# Fitting a nanobody to an anti-sigma factor antagonist

How can a binder hold a surface where nonpolar patches lie among charged side chains? It has to cover the patches without depriving nearby polar groups of hydrogen-bond partners. This is the problem posed by a site spanning strand and helix on an anti-sigma factor antagonist from Micromonosporaceae. All structures and binding changes here are computed, and none is confirmed by measurement.

Target: MDNAPAAQGRPRLRIAVEKVGPDEVTVSVRGELDLATADQLRSAISALLNRGAVTCIGLDLRGLDFIDSTGIGTLVVAQRICQQVGVKLRLTAVNAFAARILGVVGVDDSLGLPPAHPDTVDLVGVD

Starting nanobody: EVQLVESGGGLVQPGGSLRLSCAASGFTFIPLHMAWFRQAPGKEREFVAESVFFKPPKYGASVVGRFTMSRDDSKNTVYLQMNSLRAEDTAVYYCAATEWYDEDPDYDYWGQGTLVTVSS

Modelled complex:
């Protein structure tokens, strides 16, 4: 991986934080979460933990276009750190791509998201 | 309604100092990316400083070493401490913000500006 580009041709990661309650925020992620970008999400979550009286951080991954093992590890570590300081970290929204990847690697339960079926809304509604 | 309100501009002598404030209100989000720009008469708007919620500030080359940007996130306010002011720092200073962090941001929200005049 050569490139300032990962940076670069390079996946872009975009992050937004919305207050959704007095001690609850939602962190929305768009783009690609990988070796080149994972530190940005890690830093954003750490800043929220260090500065705010938050008790719950929701992750909205509807805009996630790509995630690799570094990105998955970042989510797992973030959940562990949040738990250690008494903050709940959970997925609040995913797209079909993210749901499949996170379900395959088994992190969706630890992040509080029920097993999701991709795009096939029909299947989700059949239970 | 989302608002950015700058204050602290005024007349100052060369070599003097001023501190600008920009208070953000009406956001349902944390404005992760806040910045200062300036525009002198007849010139294009110039980048001055930026602050990302989770990164150190960055500065334009013409002001690095003289200006310092800081944030008070509990108040959604950013500050610009301007030291060693020069005549060429005379401009209307604008605060800008966006809710999304991006390496190359487009700022969605702008204040009305505060005038800084550096003159003897």
């Amino acid at each position: 991986m050569d490139n300032a580009p990962a940076a670069q041709g390079r996946p872009r990661l975009r992050i937004a934080v919305e207050k959704v309650g007095p001690d609850e925020v939602t962190v929305s992620v768009r783009g690609e979460l990988d070796l080149a970008t994972a530190d940005q999400l890690r830093s954003a979550i750490s800043a929220l933990l260090n500065r705010g009286a938050v008790t719950c951080i929701g992750l909205d991954l509807r805009g996630l276009d790509f995630i690799d093992s570094t990105g998955i590890g970042t989510l797992v570590v973030a959940q562990r750190i949040c738990q250690q300081v008494g903050v709940k970290l959970r997925l609040t929204a995913v797209n079909a791509f993210a749901a499949r990847i996170l379900g395959v690697v088994g992190v969706d339960d630890s992040l509080g998201l029920p097993p999701a079926h991709p795009d096939t809304v029909d299947l989700v509604g059949v239970d | 309604e989302v608002q950015l309100v700058e204050s602290g501009g005024g007349l100052v002598q060369p070599g003097g100092s001023l501190r600008l404030s920009c208070a953000a209100s009406g956001f349902t989000f944390i404005p992760l990316h806040m910045a200062w720009f300036r525009q002198a008469p007849g010139k294009e708007r110039e980048f001055v400083a930026e602050s990302v919620f989770f990164k150190p500030p960055k500065y334009g080359a013409s002001v690095v070493g003289r200006f310092t940007m800081s944030r008070d996130d509990s108040k959604n306010t950013v500050y610009l401490q301007m030291n060693s002011l020069r005549a060429e720092d005379t401009a209307v200073y604008y605060c800008a913000a966006t809710e999304w962090y991006d390496e190359d941001p487009d700022y969605d929200y702008w204040g009305q500006g505060t005038l800084v005049t550096v003159s003897s």

Numbering is sequential along each chain, not by an antibody scheme. Every change is made in the nanobody. Each mutant is built from and compared with the reference, the best design so far, which is initially the starting nanobody.

## Mutant 1

Problem: Assume F54->T is introduced. Is binding to the target predicted to drop?

Solution: Yes, it is predicted to drop. In the reference, F54 of CDR2 lies against the target's helix at Q40, S43 and A44. With threonine, no reliable binding pose emerges. A small polar side chain probably cannot cover the surface that the flat ring does.

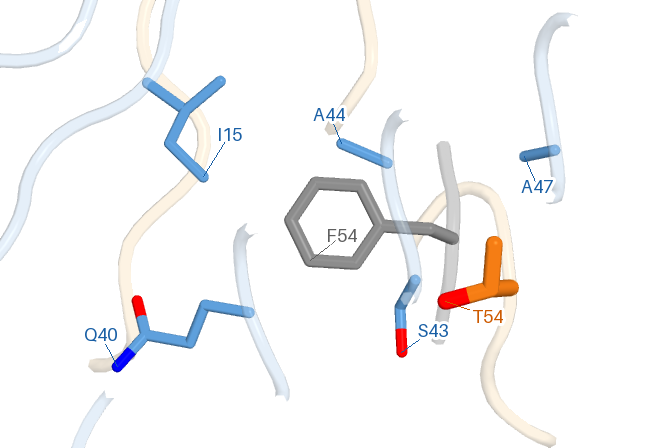
F54->T beside target Q40, S43 and A44, with the old side chain gray, the new one orange and target residues blue. Throughout, dashed lines are the polar contacts of just the one model drawn; the discussion ignores those that don't recur across predictions.

## Mutant 2

Problem: For the I30->N mutant, indicate the direction of any predicted change in binding.

Solution: Downward: predicted binding deteriorates. I30 of CDR1 makes a backbone-to-backbone hydrogen bond with target V17 and rests against V17 and K19. The mutant's placement is uncertain. Asparagine has the same backbone groups, so the likelier loss is the nonpolar contact supporting that bond.

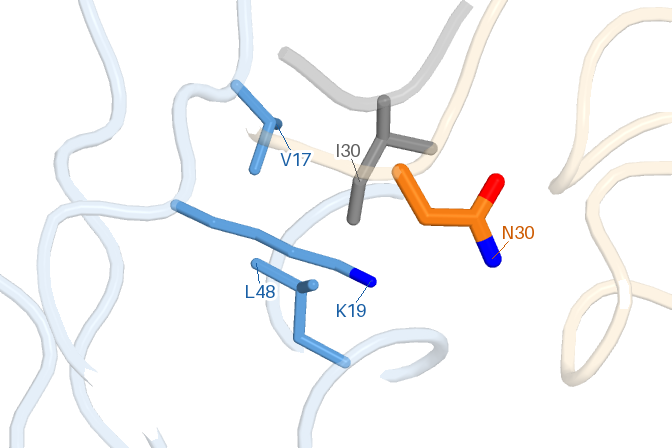
I30->N, laid onto the reference pose, with target V17 and K19.

## Mutant 3

Problem: If I introduce L32->F, does predicted binding go down?

Solution: Yes, it drops. L32 of CDR1 nestles against target strand residues I15, A16 and V17, whereas the mutant cannot be placed with confidence. Both side chains are hydrophobic, which suggests that shape matters here too.

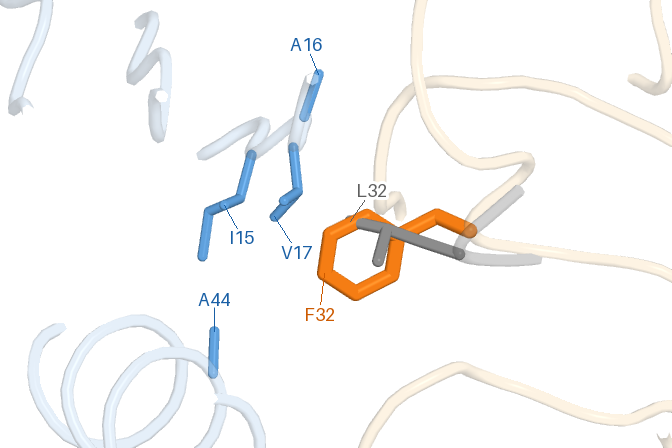
L32->F with target I15, A16 and V17.

## Mutant 4

Problem: Assume W100->D is introduced. Is binding predicted to drop?

Solution: Yes, a drop is predicted. W100 of CDR3 spreads across target R14, I15, A16, S28 and R30. Aspartate could in principle pair with either arginine, yet no dependable pose results. Its charge apparently cannot replace a broad ring, which can lie along arginine side chains and cover their neighbours.

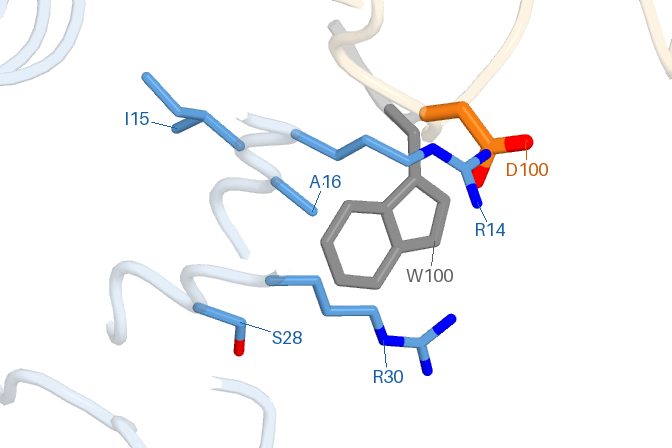
W100->D, laid onto the reference pose, with target R14, I15, A16, S28 and R30.

## Mutant 5

Problem: For F53->Y, which way does predicted binding move, if at all?

Solution: Downward. F53 of CDR2 contacts target helix residues A47, L48 and R51, and its backbone hydrogen-bonds to R51. Tyrosine adds only a hydroxyl, but the pose becomes uncertain. That group may lack room or a polar partner.

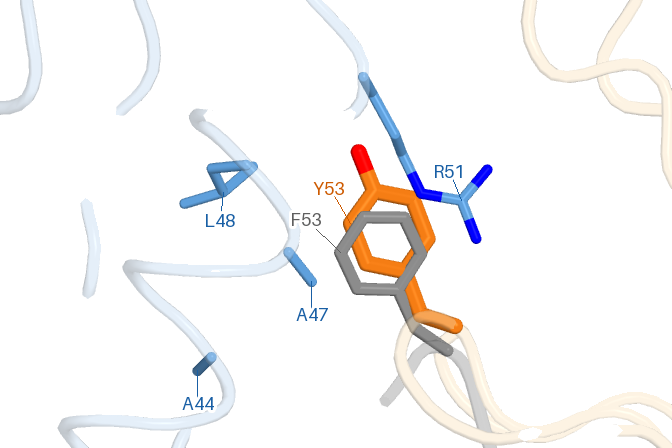
F53->Y with target A47, L48 and R51.

## Mutant 6

Problem: If I introduce Y101->R, is binding expected to go down?

Solution: Yes, it is expected to fall. Y101 of CDR3 forms a backbone-to-backbone hydrogen bond with target I15 and touches both I15 and Q40, linking strand and helix. The arginine mutant has no well-defined pose. A flexible, charged side chain probably suits I15 less well than a ring.

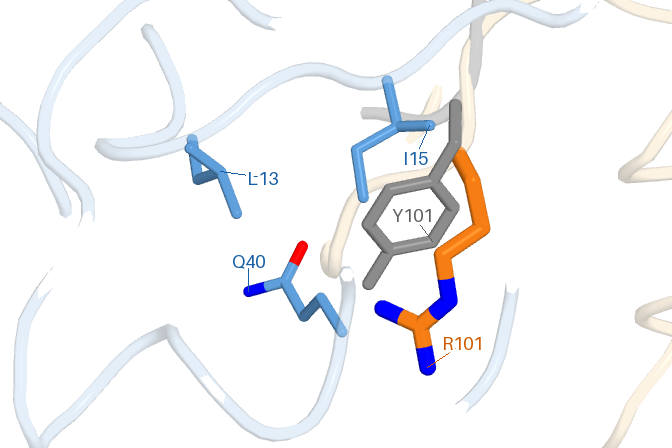
Y101->R with target L13, I15 and Q40.

## Mutant 7

Problem: Assume L32->Y + Y101->M are introduced. Is binding predicted to drop?

Solution: Yes, it is predicted to drop. Both original residues touch target I15, and the mutant has no trustworthy pose. One position gains a ring while the other loses one, so the effects cannot be separated, although the result is consistent with mutants 3 and 6.

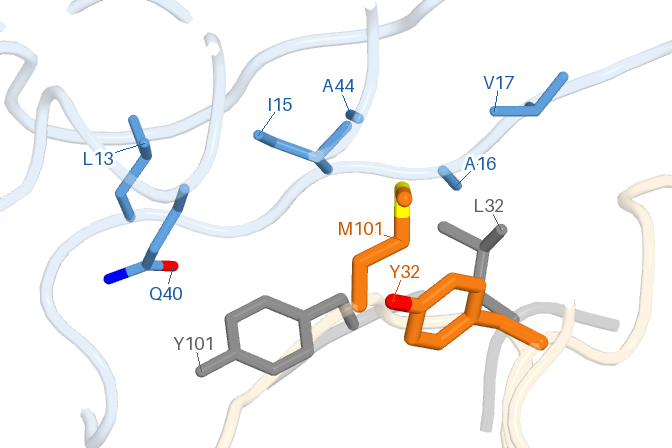
L32->Y + Y101->M with target I15, A16, V17 and Q40.

## Mutant 8

Problem: For the F54->I mutant, indicate the direction of any predicted change in binding.

Solution: Downward: predicted binding weakens. The ring's contact with target Q40, S43 and A44 gives way to an uncertain pose. Isoleucine is nonpolar, so hydrophobicity alone seems insufficient. Like threonine, it branches near the backbone and lacks a flat face.

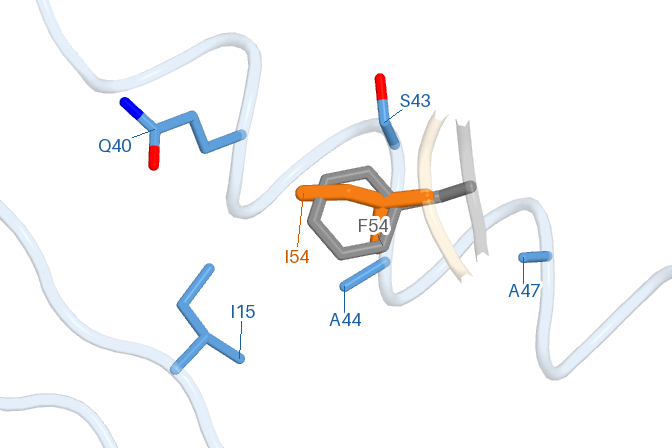
F54->I with target Q40, S43 and A44.

## Mutant 9

Problem: If I introduce F53->V, does predicted binding go down?

Solution: Yes, it goes down, and the complex cannot be modelled reliably. Valine is probably too short to span target A47, L48 and R51. Together with the tyrosine result, this suggests a close fit around phenylalanine.

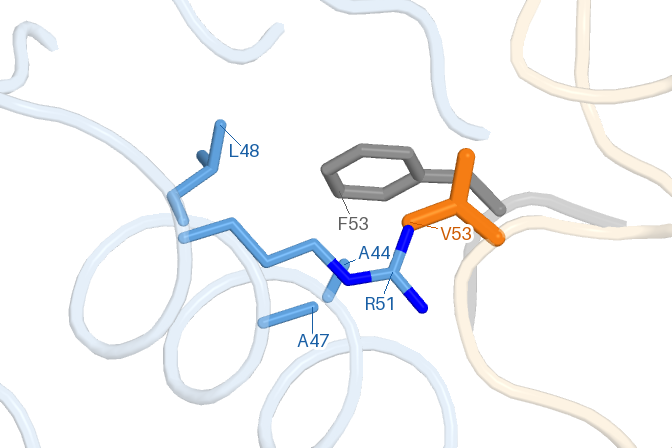
F53->V, laid onto the reference pose, with target A47, L48 and R51.

## Mutant 10

Problem: Assume F54->A is introduced. Is binding predicted to drop?

Solution: Yes, a drop is predicted, again without a settled pose. Alanine is unlikely to crowd target Q40, S43 or A44, so the missing ring contact is the more plausible cause.

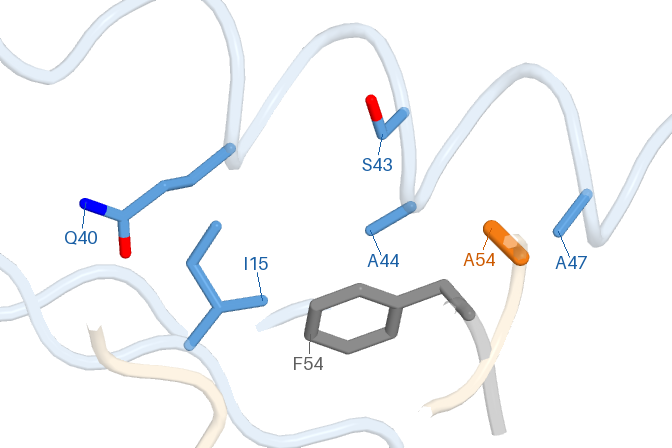
F54->A with target Q40, S43 and A44.

## Mutant 11

Problem: For T98->V + D106->S, indicate the direction of any predicted change in binding.

Solution: Upward: predicted binding improves greatly, and this mutant becomes the reference. Neither CDR3 position touches the target consistently, before or after, so contacts do not explain the gain. Valine replaces a hydroxyl with a methyl, and serine removes a negative charge. Either might help the loop hold its shape, but neither is tested alone.

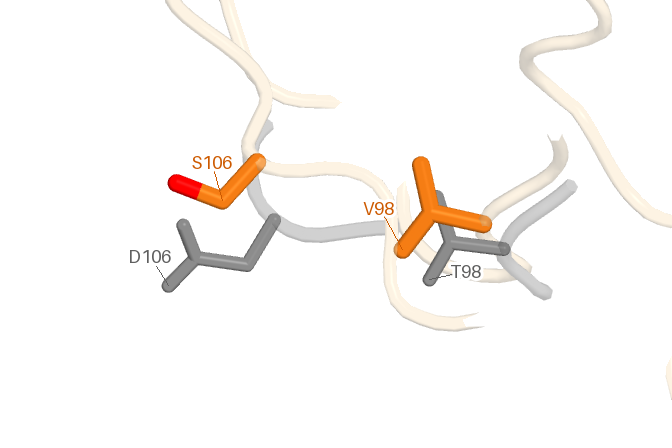
T98->V + D106->S, with no target residue close enough to draw.

## Mutant 12

Problem: If I introduce K58->R + V98->T, does predicted binding go down?

Solution: Yes, it drops sharply. Position 58 in CDR2 and position 98 make no lasting target contact in either design. Restoring threonine while keeping S106 hints that V98 matters, but the accompanying arginine prevents a firm conclusion. The reference keeps K58 and V98.

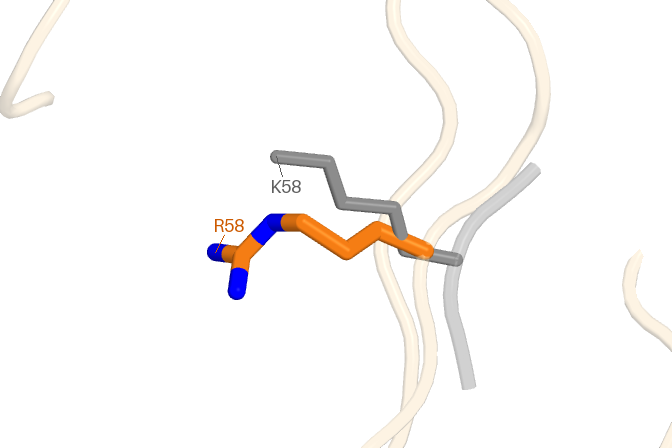
The K58->R change, with no target residue close enough to draw.

## Mutant 13

Problem: Assume F54->N is introduced. Is binding predicted to drop?

Solution: Yes, it is predicted to drop steeply. Asparagine could offer hydrogen bonds to target Q40 or S43, but no convincing pose appears. Even with the altered CDR3, the design seems to need a ring over this part of the helix.

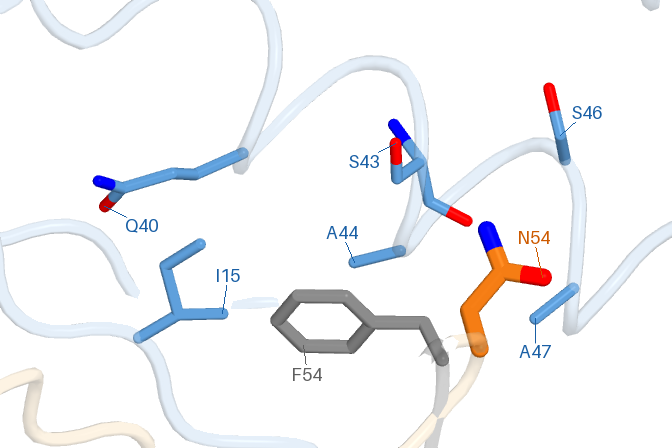
F54->N, laid onto the reference pose, with target Q40, S43 and A44.

## Mutant 14

Problem: For the E99->T mutant, indicate the direction of any predicted change in binding.

Solution: Upward: predicted binding improves, and T99 joins V98 and S106 in the new reference. Both side chains at this CDR3 position only graze target I15 and A16, and binder F29 loses its contact with target V17. The contacts therefore leave the gain unexplained. Removing a charge near nonpolar residues may lower the cost of displacing water.

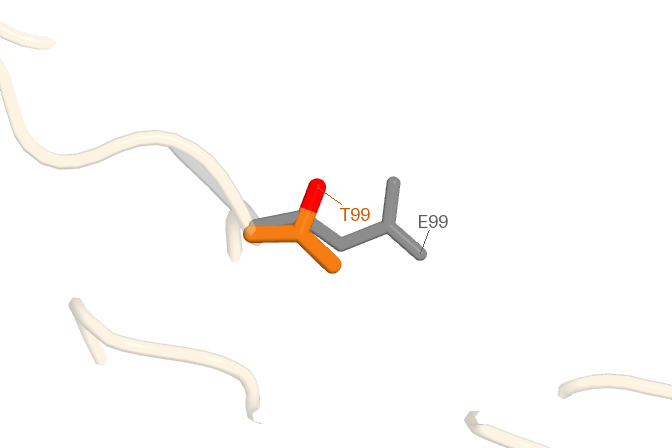
E99->T, with no target residue close enough to draw.

## Mutant 15

Problem: If I introduce L32->N + F54->Y, is binding expected to go down?

Solution: Yes, a large fall is expected, and the pose is uncertain. Asparagine replaces the leucine covering target I15, A16 and V17, while tyrosine adds a hydroxyl to the ring over Q40, S43 and A44. Either added polar group could be responsible, so the effect of Y54 alone remains unknown.

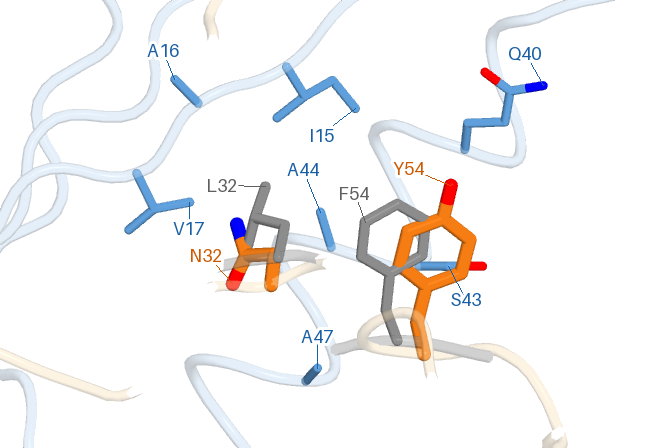
L32->N + F54->Y, laid onto the reference pose, with target I15, A16, V17, Q40, S43 and A44.

## Mutant 16

Problem: Assume F29->K is introduced. Is binding predicted to drop?

Solution: No, it is predicted to stay about level. In CDR1, lysine keeps phenylalanine's contacts with target A16 and E18 and adds a salt bridge to E18. However, binder T28 loses its backbone hydrogen bond with target K19, binder I30 loses contact with K19, and framework D73 no longer rests against target R51. These losses may offset the new bridge. The reference keeps F29.

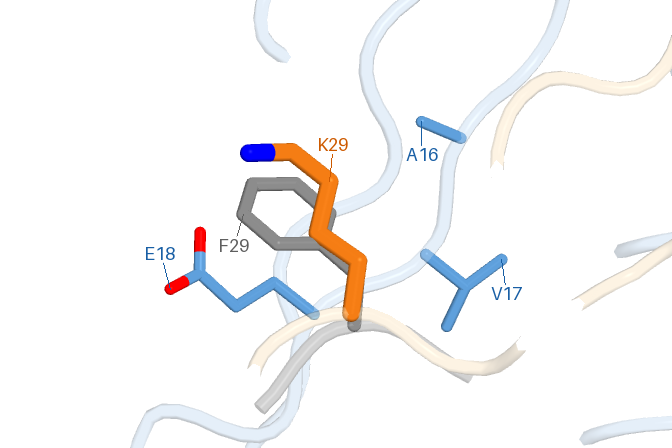
F29->K with target A16, V17 and E18.

## The resulting design

The best design is mutant 14, which carries T98->V + E99->T + D106->S. Its interface is modelled with confidence, and its predicted binding is far better than that of the starting nanobody.

Final nanobody: EVQLVESGGGLVQPGGSLRLSCAASGFTFIPLHMAWFRQAPGKEREFVAESVFFKPPKYGASVVGRFTMSRDDSKNTVYLQMNSLRAEDTAVYYCAAVTWYDEDPSYDYWGQGTLVTVSS

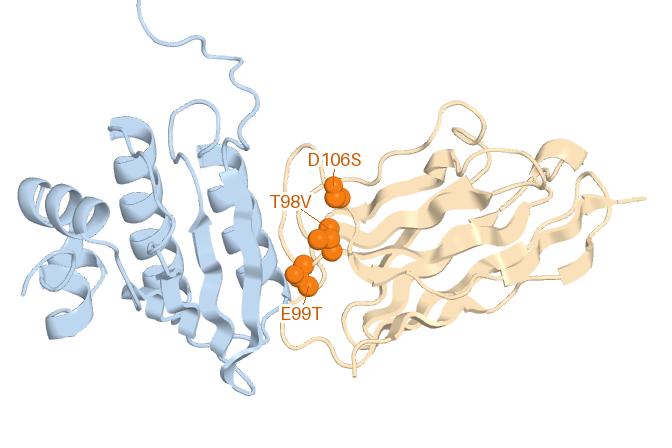
The final complex, with the target pale blue, the binder pale orange and side chains that differ from the start as orange spheres.

## What this target wants

Along the target's strand, the predictions favor backbone hydrogen bonds from binder T28, I30 and Y101 to target K19, V17 and I15, respectively. They favor supporting these with aliphatic side chains at I30 and L32 and broad rings at W100 and Y101. On the helix, they favor phenylalanine at both binder positions 53 and 54.

The modelled interface also pairs binder D73, D102 and E103 with target R51, R14 and Q40, respectively, though no mutant tests these binder positions. Position 29 accepts either phenylalanine or lysine.

The predictions argue against shrinking the contact rings, putting a ring at 32, adding a hydroxyl at 53, or trading nonpolar contact for a possible polar bond at 30, 54 or 100. They favor keeping that core intact and tuning the CDR3 positions that have little or no target contact, with V98 and S106 together and an uncharged threonine at 99.